# Shaping an antibody against a Clostridiaceae ABM domain

A glutamate in an exposed target loop sits between the antibody's heavy and light chains, touching both. The target is an ABM domain-containing protein from Clostridiaceae, and the binder is an Fv, numbered sequentially along each chain. All structures and binding effects here are model predictions, and experiments might show otherwise.

Target: MYTRILRYSVIPEKKEEFLDIQQEIADTYLNSMGGRMQFIRNNNNEQEWIAIQQFESKELYERRIEEVFENIKGAGIPEQLEKILLTPAEETEMDDYYMFMEVIAEETL

Starting Fv: VH: EVQLVESGGGLVQPGGSLRLSCAASGFTFSSSEMVWVRQAPGKGLEWVAFISLGGSKKYYADTMKGRFTISRDNSKNTLYLQMNSLRAEDTAVYYCTRKSEYWGGPSVWGQGTLVTVSS VL: DIQMTQSPSSLSASVGDRVTITCSASSSVSYLYWYQQKPGKSPKPWIYRASTLASGVPSRFSGSGSGTDFTLTISSLQPEDFATYYCQHTDEFPWTFGQGTKVEIK

Predicted structure:
Amino acid sequence: MYTRILRYSVIPEKKEEFLDIQQEIADTYLNSMGGRMQFIRNNNNEQEWIAIQQFESKELYERRIEEVFENIKGAGIPEQLEKILLTPAEETEMDDYYMFMEVIAEETL
Amino acid sequence: EVQLVESGGGLVQPGGSLRLSCAASGFTFSSSEMVWVRQAPGKGLEWVAFISLGGSKKYYADTMKGRFTISRDNSKNTLYLQMNSLRAEDTAVYYCTRKSEYWGGPSVWGQGTLVTVSS
Amino acid sequence: DIQMTQSPSSLSASVGDRVTITCSASSSVSYLYWYQQKPGKSPKPWIYRASTLASGVPSRFSGSGSGTDFTLTISSLQPEDFATYYCQHTDEFPWTFGQGTKVEIK
Repeated sequence: MYTRILRYSVIPEKKEEFLDIQQEIADTYLNSMGGRMQFIRNNNNEQEWIAIQQFESKELYERRIEEVFENIKGAGIPEQLEKILLTPAEETEMDDYYMFMEVIAEETL
Repeated sequence: EVQLVESGGGLVQPGGSLRLSCAASGFTFSSSEMVWVRQAPGKGLEWVAFISLGGSKKYYADTMKGRFTISRDNSKNTLYLQMNSLRAEDTAVYYCTRKSEYWGGPSVWGQGTLVTVSS
Repeated sequence: DIQMTQSPSSLSASVGDRVTITCSASSSVSYLYWYQQKPGKSPKPWIYRASTLASGVPSRFSGSGSGTDFTLTISSLQPEDFATYYCQHTDEFPWTFGQGTKVEIK
């Protein structure tokens, strides 16, 4: 799994708007390339959010990402994000990783 | 800290070739779209080229098309600009820039490297 | 191609003055950026998407406008603000910059 980590500074009172915007972004990514996303907030800093994006491979991501970005722009999402972030969306910190090991408790369902 | 450091500039004769390099550090280079921008002495800024994350998509300003080639080596965190058939009007400071992720333009700039095309 | 025209090309103003720089696009743009450049230095992002200040930009700066007409305003000019300011769009390739506006102190 190819993993991307994005760090956002979010206006604390805008939590629900942030999650609504992230749902729209997630739908755009997942419809194009599949995968999964998680959105977590620092318990000790209500401004700090992390989006965790996981895709089958980096090659798939690179193949599809331009289309995803154009759809995000076309949906007016940059303008929506600007209203709820404490720092400009253009300054979002991002790192990528490969998942080398995943351990899951197997007793589900 | 995020850094972009250009190198490979210098004096070259018209018709010559030069390869610029840009070393990236402090961010995930392989996940960033990259751009070259230039500035002739005493003049304004001019977009030169764009390259996608994996290098599969490349776009050029019309005056550079066919003469310049943008490339990247993600294993070395390095962006390149191969410049062929150089002309006097290509004399400029060349900046390596990182495009912002979603809708971006140049958000991080290097210090630039000077290319002088002169007899 | 979308062409960007800045006005004025240069201006002189005193510390404390209100300064306004304009940028006009040949067709409507949604993604207009401003950069500050000091002599001998690389450009710095200054204003994103017409109105959002980059981190570390003083609040005396503001950006406004939409469509084809955009402004950068300095409410009270400071000595550290004299520089050349460029607008740019990223709506389509080729990306184009305005010719720049040089702000000098009297």

That glutamate is target E90. Nearby lie acidic E82 and E91, a hydrophobic surface around F69 and P78, and, further along, R4 and E66. Each variant is compared with the working design, the best so far, and its mutations are dropped unless it takes over that role.

## 1. Heavy-chain S100V + S107F

In CDR-H3, S100 rests against target E90 and S107 grazes it. Should the binder carry both mutations, its predicted affinity falls sharply. No reliable complex emerges, so the cause is uncertain, though phenylalanine may crowd the target loop.

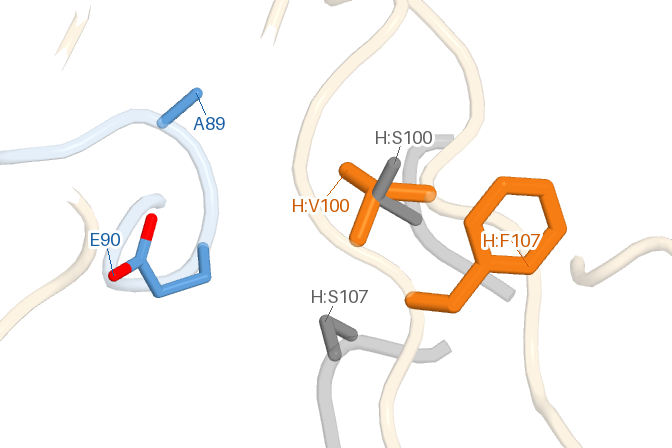
Heavy-chain S100V + S107F near target A89 and E90, with old side chains gray, new ones orange and target residues blue. Only one of the repeated predictions is pictured each time, with dashes for its possible hydrogen bonds; the text goes by what most predictions agree on, which may be fewer bonds.

## 2. Heavy-chain K57E + Y102W

K57 forms a salt bridge with target E66, while Y102 hydrogen-bonds to target Y8 and contacts F69 and I72. The pair is likely a wash. Tryptophan reaches further, to target I25, K73 and P78, but the new glutamate faces E66. Added burial and charge repulsion may cancel.

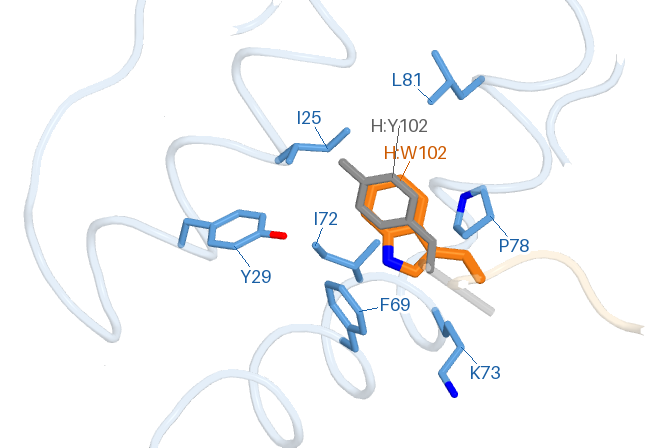
Heavy-chain Y102W among target I25, F69, I72, K73 and P78.

## 3. Heavy-chain Y102S + light-chain Y33D

Heavy-chain Y102 lies against target F69 and I72, and light-chain Y33 hydrogen-bonds to target E90. The computed verdict is strongly detrimental. The binding geometry is unresolved, but losing both aromatic rings plausibly strips away packing.

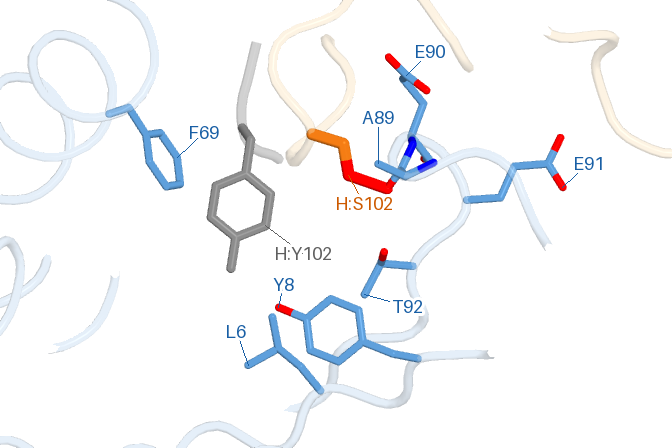
Heavy-chain Y102S with target Y8, F69 and E90.

## 4. Heavy-chain E101K + light-chain T90R

Heavy-chain E101 pairs with target R4 and touches F69; light-chain T90 has no lasting target contact. With these mutations, affinity is expected to fall. The model cannot place the antibody reliably, though lysine would presumably turn attraction to R4 into repulsion.

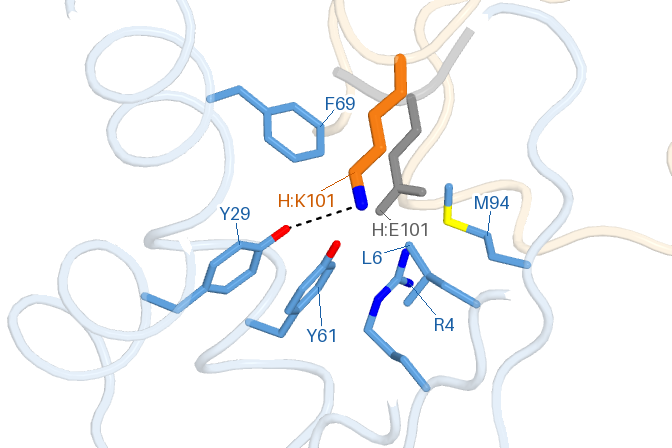
Heavy-chain E101K near target R4, F69 and M94.

## 5. Heavy-chain K99Q + Y102F

K99 makes no consistent target contact, and Y102 offers its hydroxyl to target Y8. This combination is likely an improvement, and becomes the working design. The antibody shifts: F102 gives up the hydrogen bond but meets target P78 alongside F69 and I72, and heavy-chain T28 gains target R4. A plain ring may suit this nonpolar patch, although Q99, still out of contact, could help indirectly.

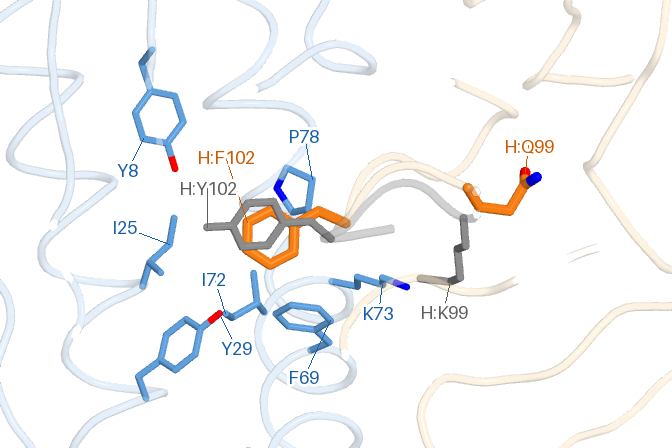
Heavy-chain K99Q + Y102F with target Y8, F69, I72 and P78.

## 6. Heavy-chain L53G + F102V

L53 covers target I65, E66 and F69, while F102 spans F69, I72 and P78. The modelled verdict is detrimental. The antibody moves, glycine merely brushes target E62, and valine keeps only F69. Both side chains seem too small for the hydrophobic surface.

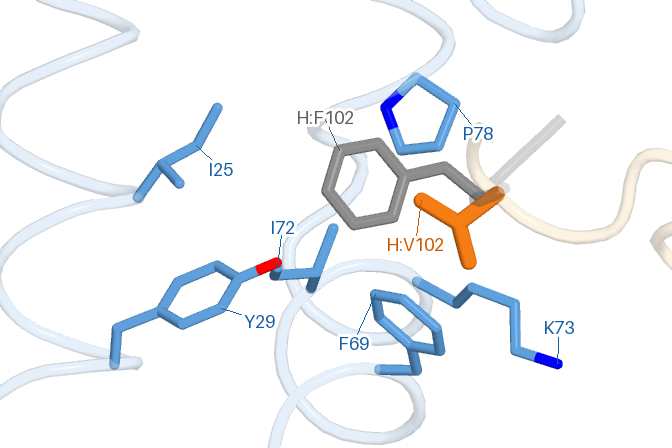
Heavy-chain F102V beside target F69, I72 and P78.

## 7. Heavy-chain G54A + S100I

G54 skims target E66, and S100 contacts target E90. Should the binder carry this pair, predicted affinity holds about steady. A54 meets E66 and adds a backbone hydrogen bond, while I100 extends to target T92 and M94. Heavy-chain W103 loses its hydrogen bonds to target P78 and E82, perhaps offsetting those gains.

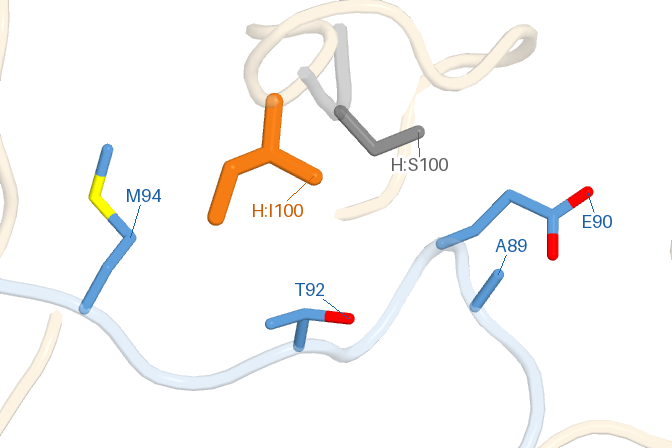
Heavy-chain S100I near target E90, T92 and M94.

## 8. Heavy-chain W103L + light-chain R49G

Heavy-chain W103 nestles among target P78, L81, E82, A89 and E90, and light-chain R49 forms salt bridges with E82 and E90. The variant is likely a major setback. Leucine retains only P78 and E90, and glycine loses touch. The design probably forfeits both a hydrophobic anchor and the countercharge for an acidic patch.

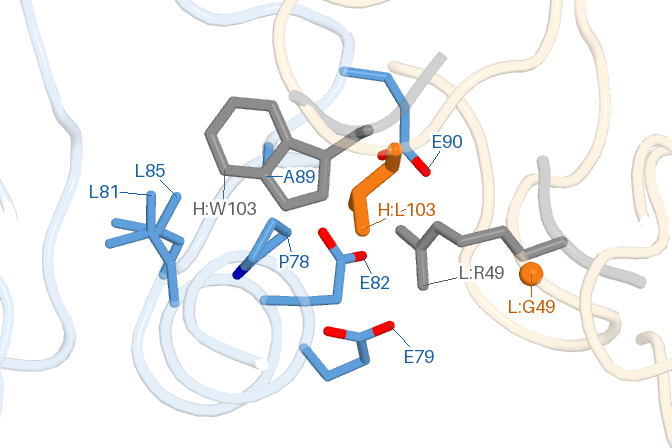
Heavy-chain W103L + light-chain R49G with target P78, L81, E82 and E90.

## 9. Heavy-chain S56Y + light-chain S55D

Heavy-chain S56 hydrogen-bonds to target E66, as light-chain S55 does to target E91. The predicted verdict is strongly detrimental. No dependable arrangement is found, but aspartate would likely repel E91, and tyrosine may not reproduce serine's short-range bond.

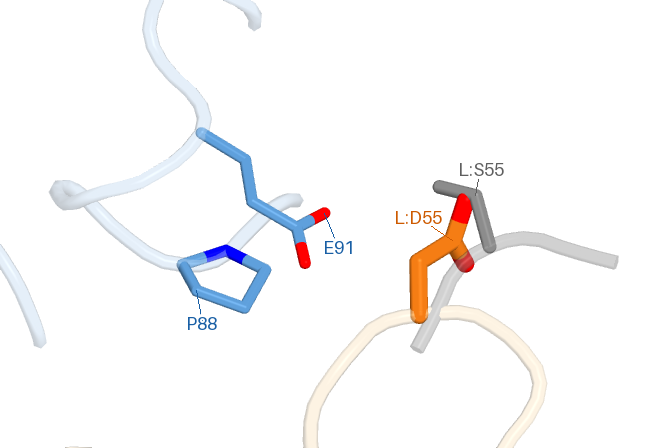
Light-chain S55D beside target P88 and E91.

## 10. Heavy-chain S100P + W103F

S100 touches target E90, while W103 hydrogen-bonds to target E82 and the P78 backbone. With these mutations, modelled affinity falls. Proline keeps E90, but the antibody shifts and F103 only grazes target F69. The smaller ring may underfill the site, and proline may distort the loop.

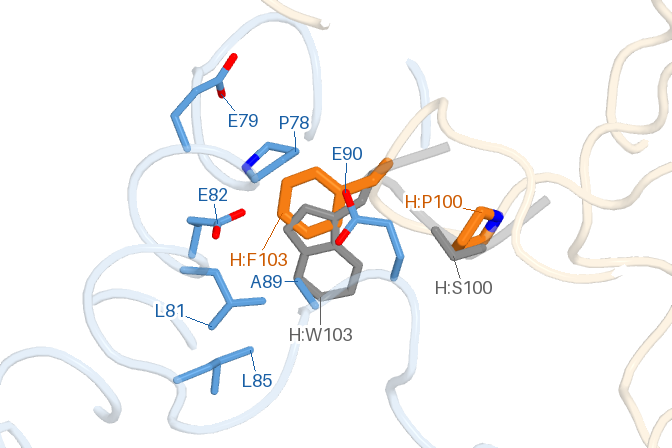
Heavy-chain S100P + W103F with target P78, L81, E82 and E90.

## 11. Heavy-chain S100I + P106M

S100 meets only target E90, and P106 has no persistent target contact. The pair is likely an improvement, and is carried forward. I100 reaches target T92 and M94, and heavy-chain F27 and T28 also close on M94. Because S100I brought no net gain alongside G54A, the benefit may depend on M106, which stays off the target but could relax the loop.

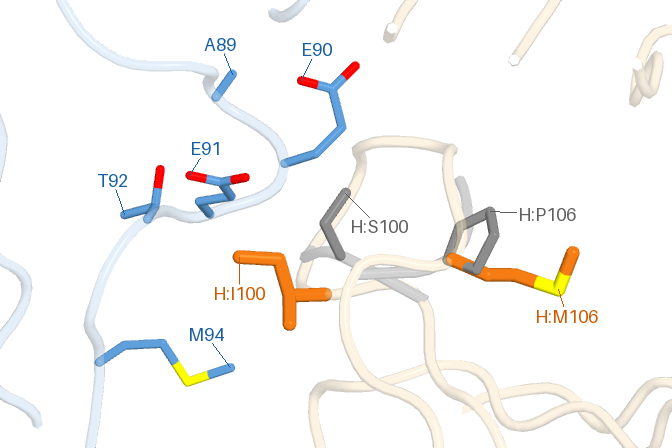
Heavy-chain S100I + P106M near target E90, T92 and M94.

## 12. Heavy-chain I100P + W103F

I100 spans target E90, T92 and M94, while W103 contacts target P78, L81, A89 and E90. The computed verdict is detrimental. Proline keeps only E90, and phenylalanine stays in place but misses L81. Reduced nonpolar coverage is a plausible cause.

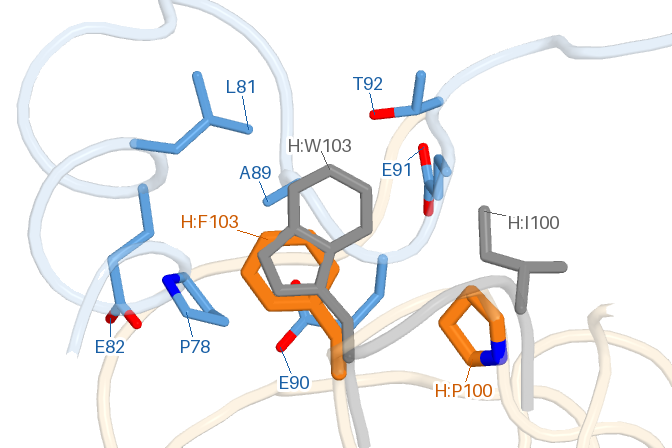
Heavy-chain I100P + W103F with target P78, L81, E90 and T92.

## 13. Heavy-chain S56D + K57Y

S56 hydrogen-bonds to target E66, and K57 now pairs with target E70. Should the binder carry both mutations, its affinity is expected to drop. Aspartate disengages, and tyrosine lies against E66 without replacing the salt bridge. This acidic helix seems to prefer the original hydroxyl and positive charge.

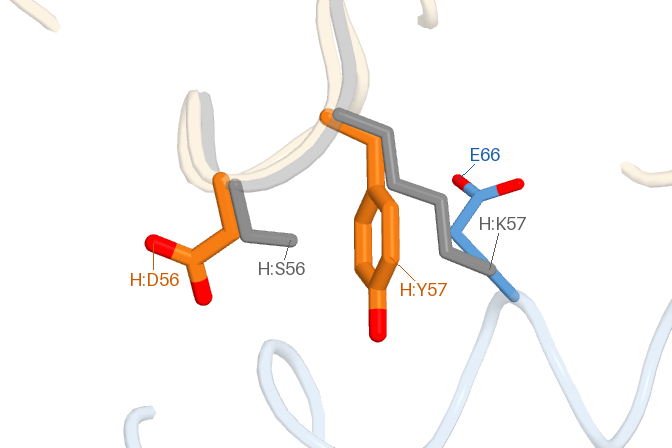
Heavy-chain S56D + K57Y near target E66, with the old binder laid onto the new pose.

## 14. Heavy-chain F102T + G105A

F102 contacts target F69, I72, K73 and P78, while G105 sits at the fringe of target E90. This variant is likely a setback. A105 remains marginal, and T102 scarcely reaches K73. As with serine and valine, losing the ring is the probable cost.

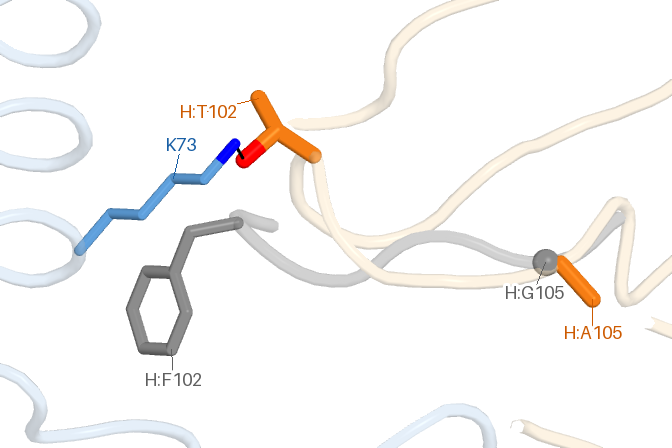
Heavy-chain F102T + G105A with target K73, the old binder laid onto the new pose.

## 15. Heavy-chain S107R + light-chain L53W

Heavy-chain S107 hydrogen-bonds to the target E90 backbone, and light-chain L53 brushes target P88. The modelled verdict is strongly detrimental. Arginine leans on target E91 without a salt bridge, tryptophan stays peripheral, and heavy-chain F27 loses target M94. Bulk at 107 may disturb the fit, as suspected for phenylalanine.

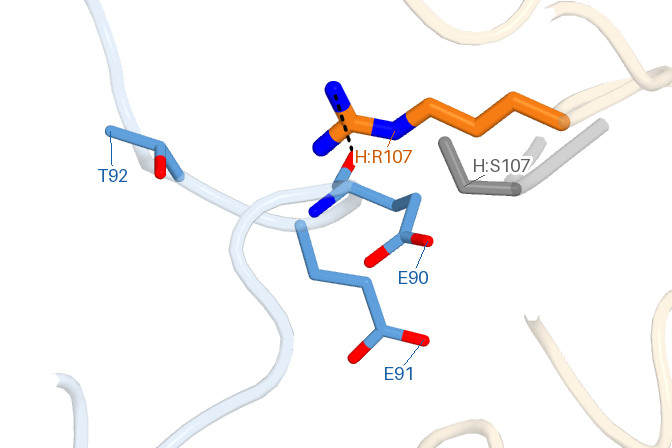
Heavy-chain S107R beside target E90, E91 and T92.

## 16. Heavy-chain G54A + light-chain L53I

Heavy-chain G54 and light-chain L53 make glancing contact with target E66 and P88, respectively. With these mutations, predicted affinity rises, and the variant becomes the working design. A54 again settles against E66 with a backbone hydrogen bond, while I53 remains marginal. The closer fit may help, but G54A was earlier part of a neutral pair, so neither mutation earns sole credit.

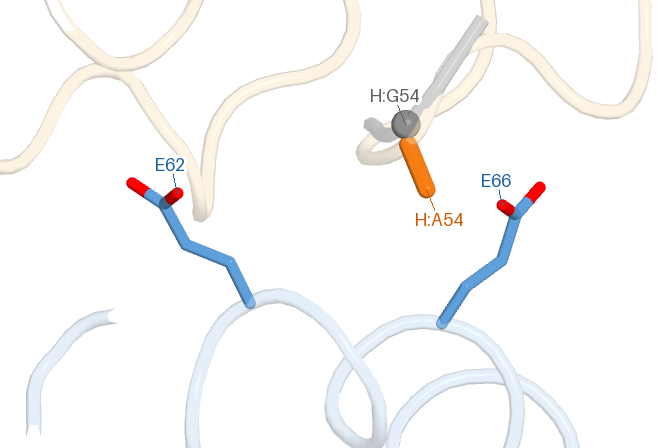
Heavy-chain G54A near target E62 and E66.

## 17. Heavy-chain S32D + light-chain Y33R

Heavy-chain S32 lightly touches target M94, and light-chain Y33 now only skirts target E90. The pair is likely a major setback. No trustworthy complex forms, and those faint contacts do not explain why. Variants with either charge at light-chain 33 fare badly, hinting that its ring has a structural role.

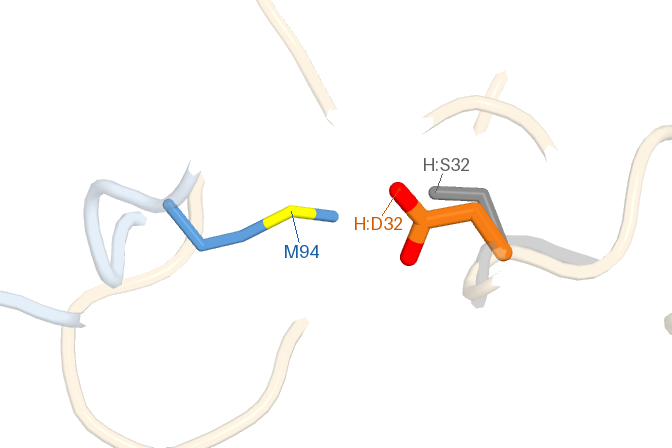
Heavy-chain S32D near target M94, with the variant laid onto the earlier design's pose.

## 18. Heavy-chain T28S + G104F

T28 contacts target R4, M94 and D96, while G104 grazes target E90. The predicted verdict is detrimental. S28 trades R4 for hydrogen bonds to D96 and the M94 backbone, and F104 meets target K73. These contacts do not explain the decline; CDR-H3 may need glycine's flexibility.

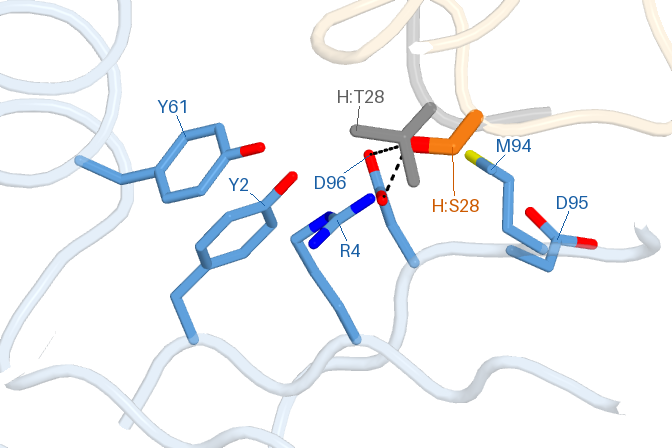
Heavy-chain T28S with target R4, M94, D95 and D96.

## What this target wants

The best design is variant 16, carrying heavy-chain G54A + K99Q + S100I + Y102F + P106M and light-chain L53I. It is predicted to bind far better than the start, with moderate confidence in the interface.

Final Fv: VH: EVQLVESGGGLVQPGGSLRLSCAASGFTFSSSEMVWVRQAPGKGLEWVAFISLAGSKKYYADTMKGRFTISRDNSKNTLYLQMNSLRAEDTAVYYCTRQIEFWGGMSVWGQGTLVTVSS VL: DIQMTQSPSSLSASVGDRVTITCSASSSVSYLYWYQQKPGKSPKPWIYRASTIASGVPSRFSGSGSGTDFTLTISSLQPEDFATYYCQHTDEFPWTFGQGTKVEIK

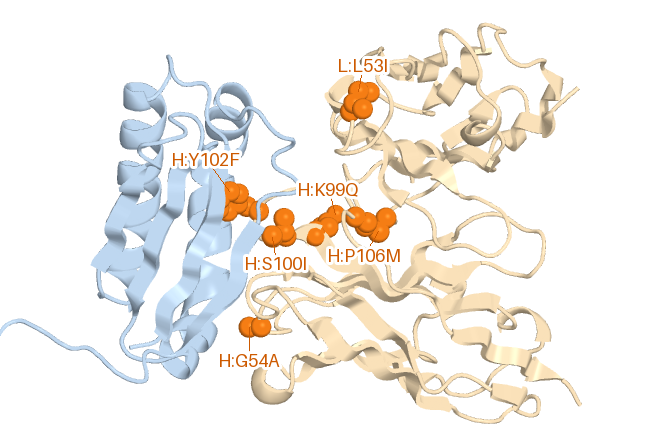
The final complex, target pale blue and binder pale orange, with side chains that differ from the start as orange spheres.

Because mutations come in pairs, individual preferences are inferences. The predictions favor a hydrophobic heavy-chain center: an aromatic ring at 102 against target F69, I72 and P78, tryptophan at 103 reaching L81, isoleucine at 100 toward M94, and leucine at 53 over I65.

Around that center, they favor matched charges and small hydrogen-bond donors. Heavy-chain E101 pairs with target R4, and light-chain R49 with target E82 and E90. Heavy-chain A54 and S56 engage target E66, heavy-chain S107 holds the E90 backbone, and light-chain Y48 and S55 meet target E91.

They disfavor shrinking the aromatic anchors, placing acids beside the target's glutamates, charging light-chain 33, and putting proline at heavy-chain 100 or bulk at heavy-chain 104 and 107.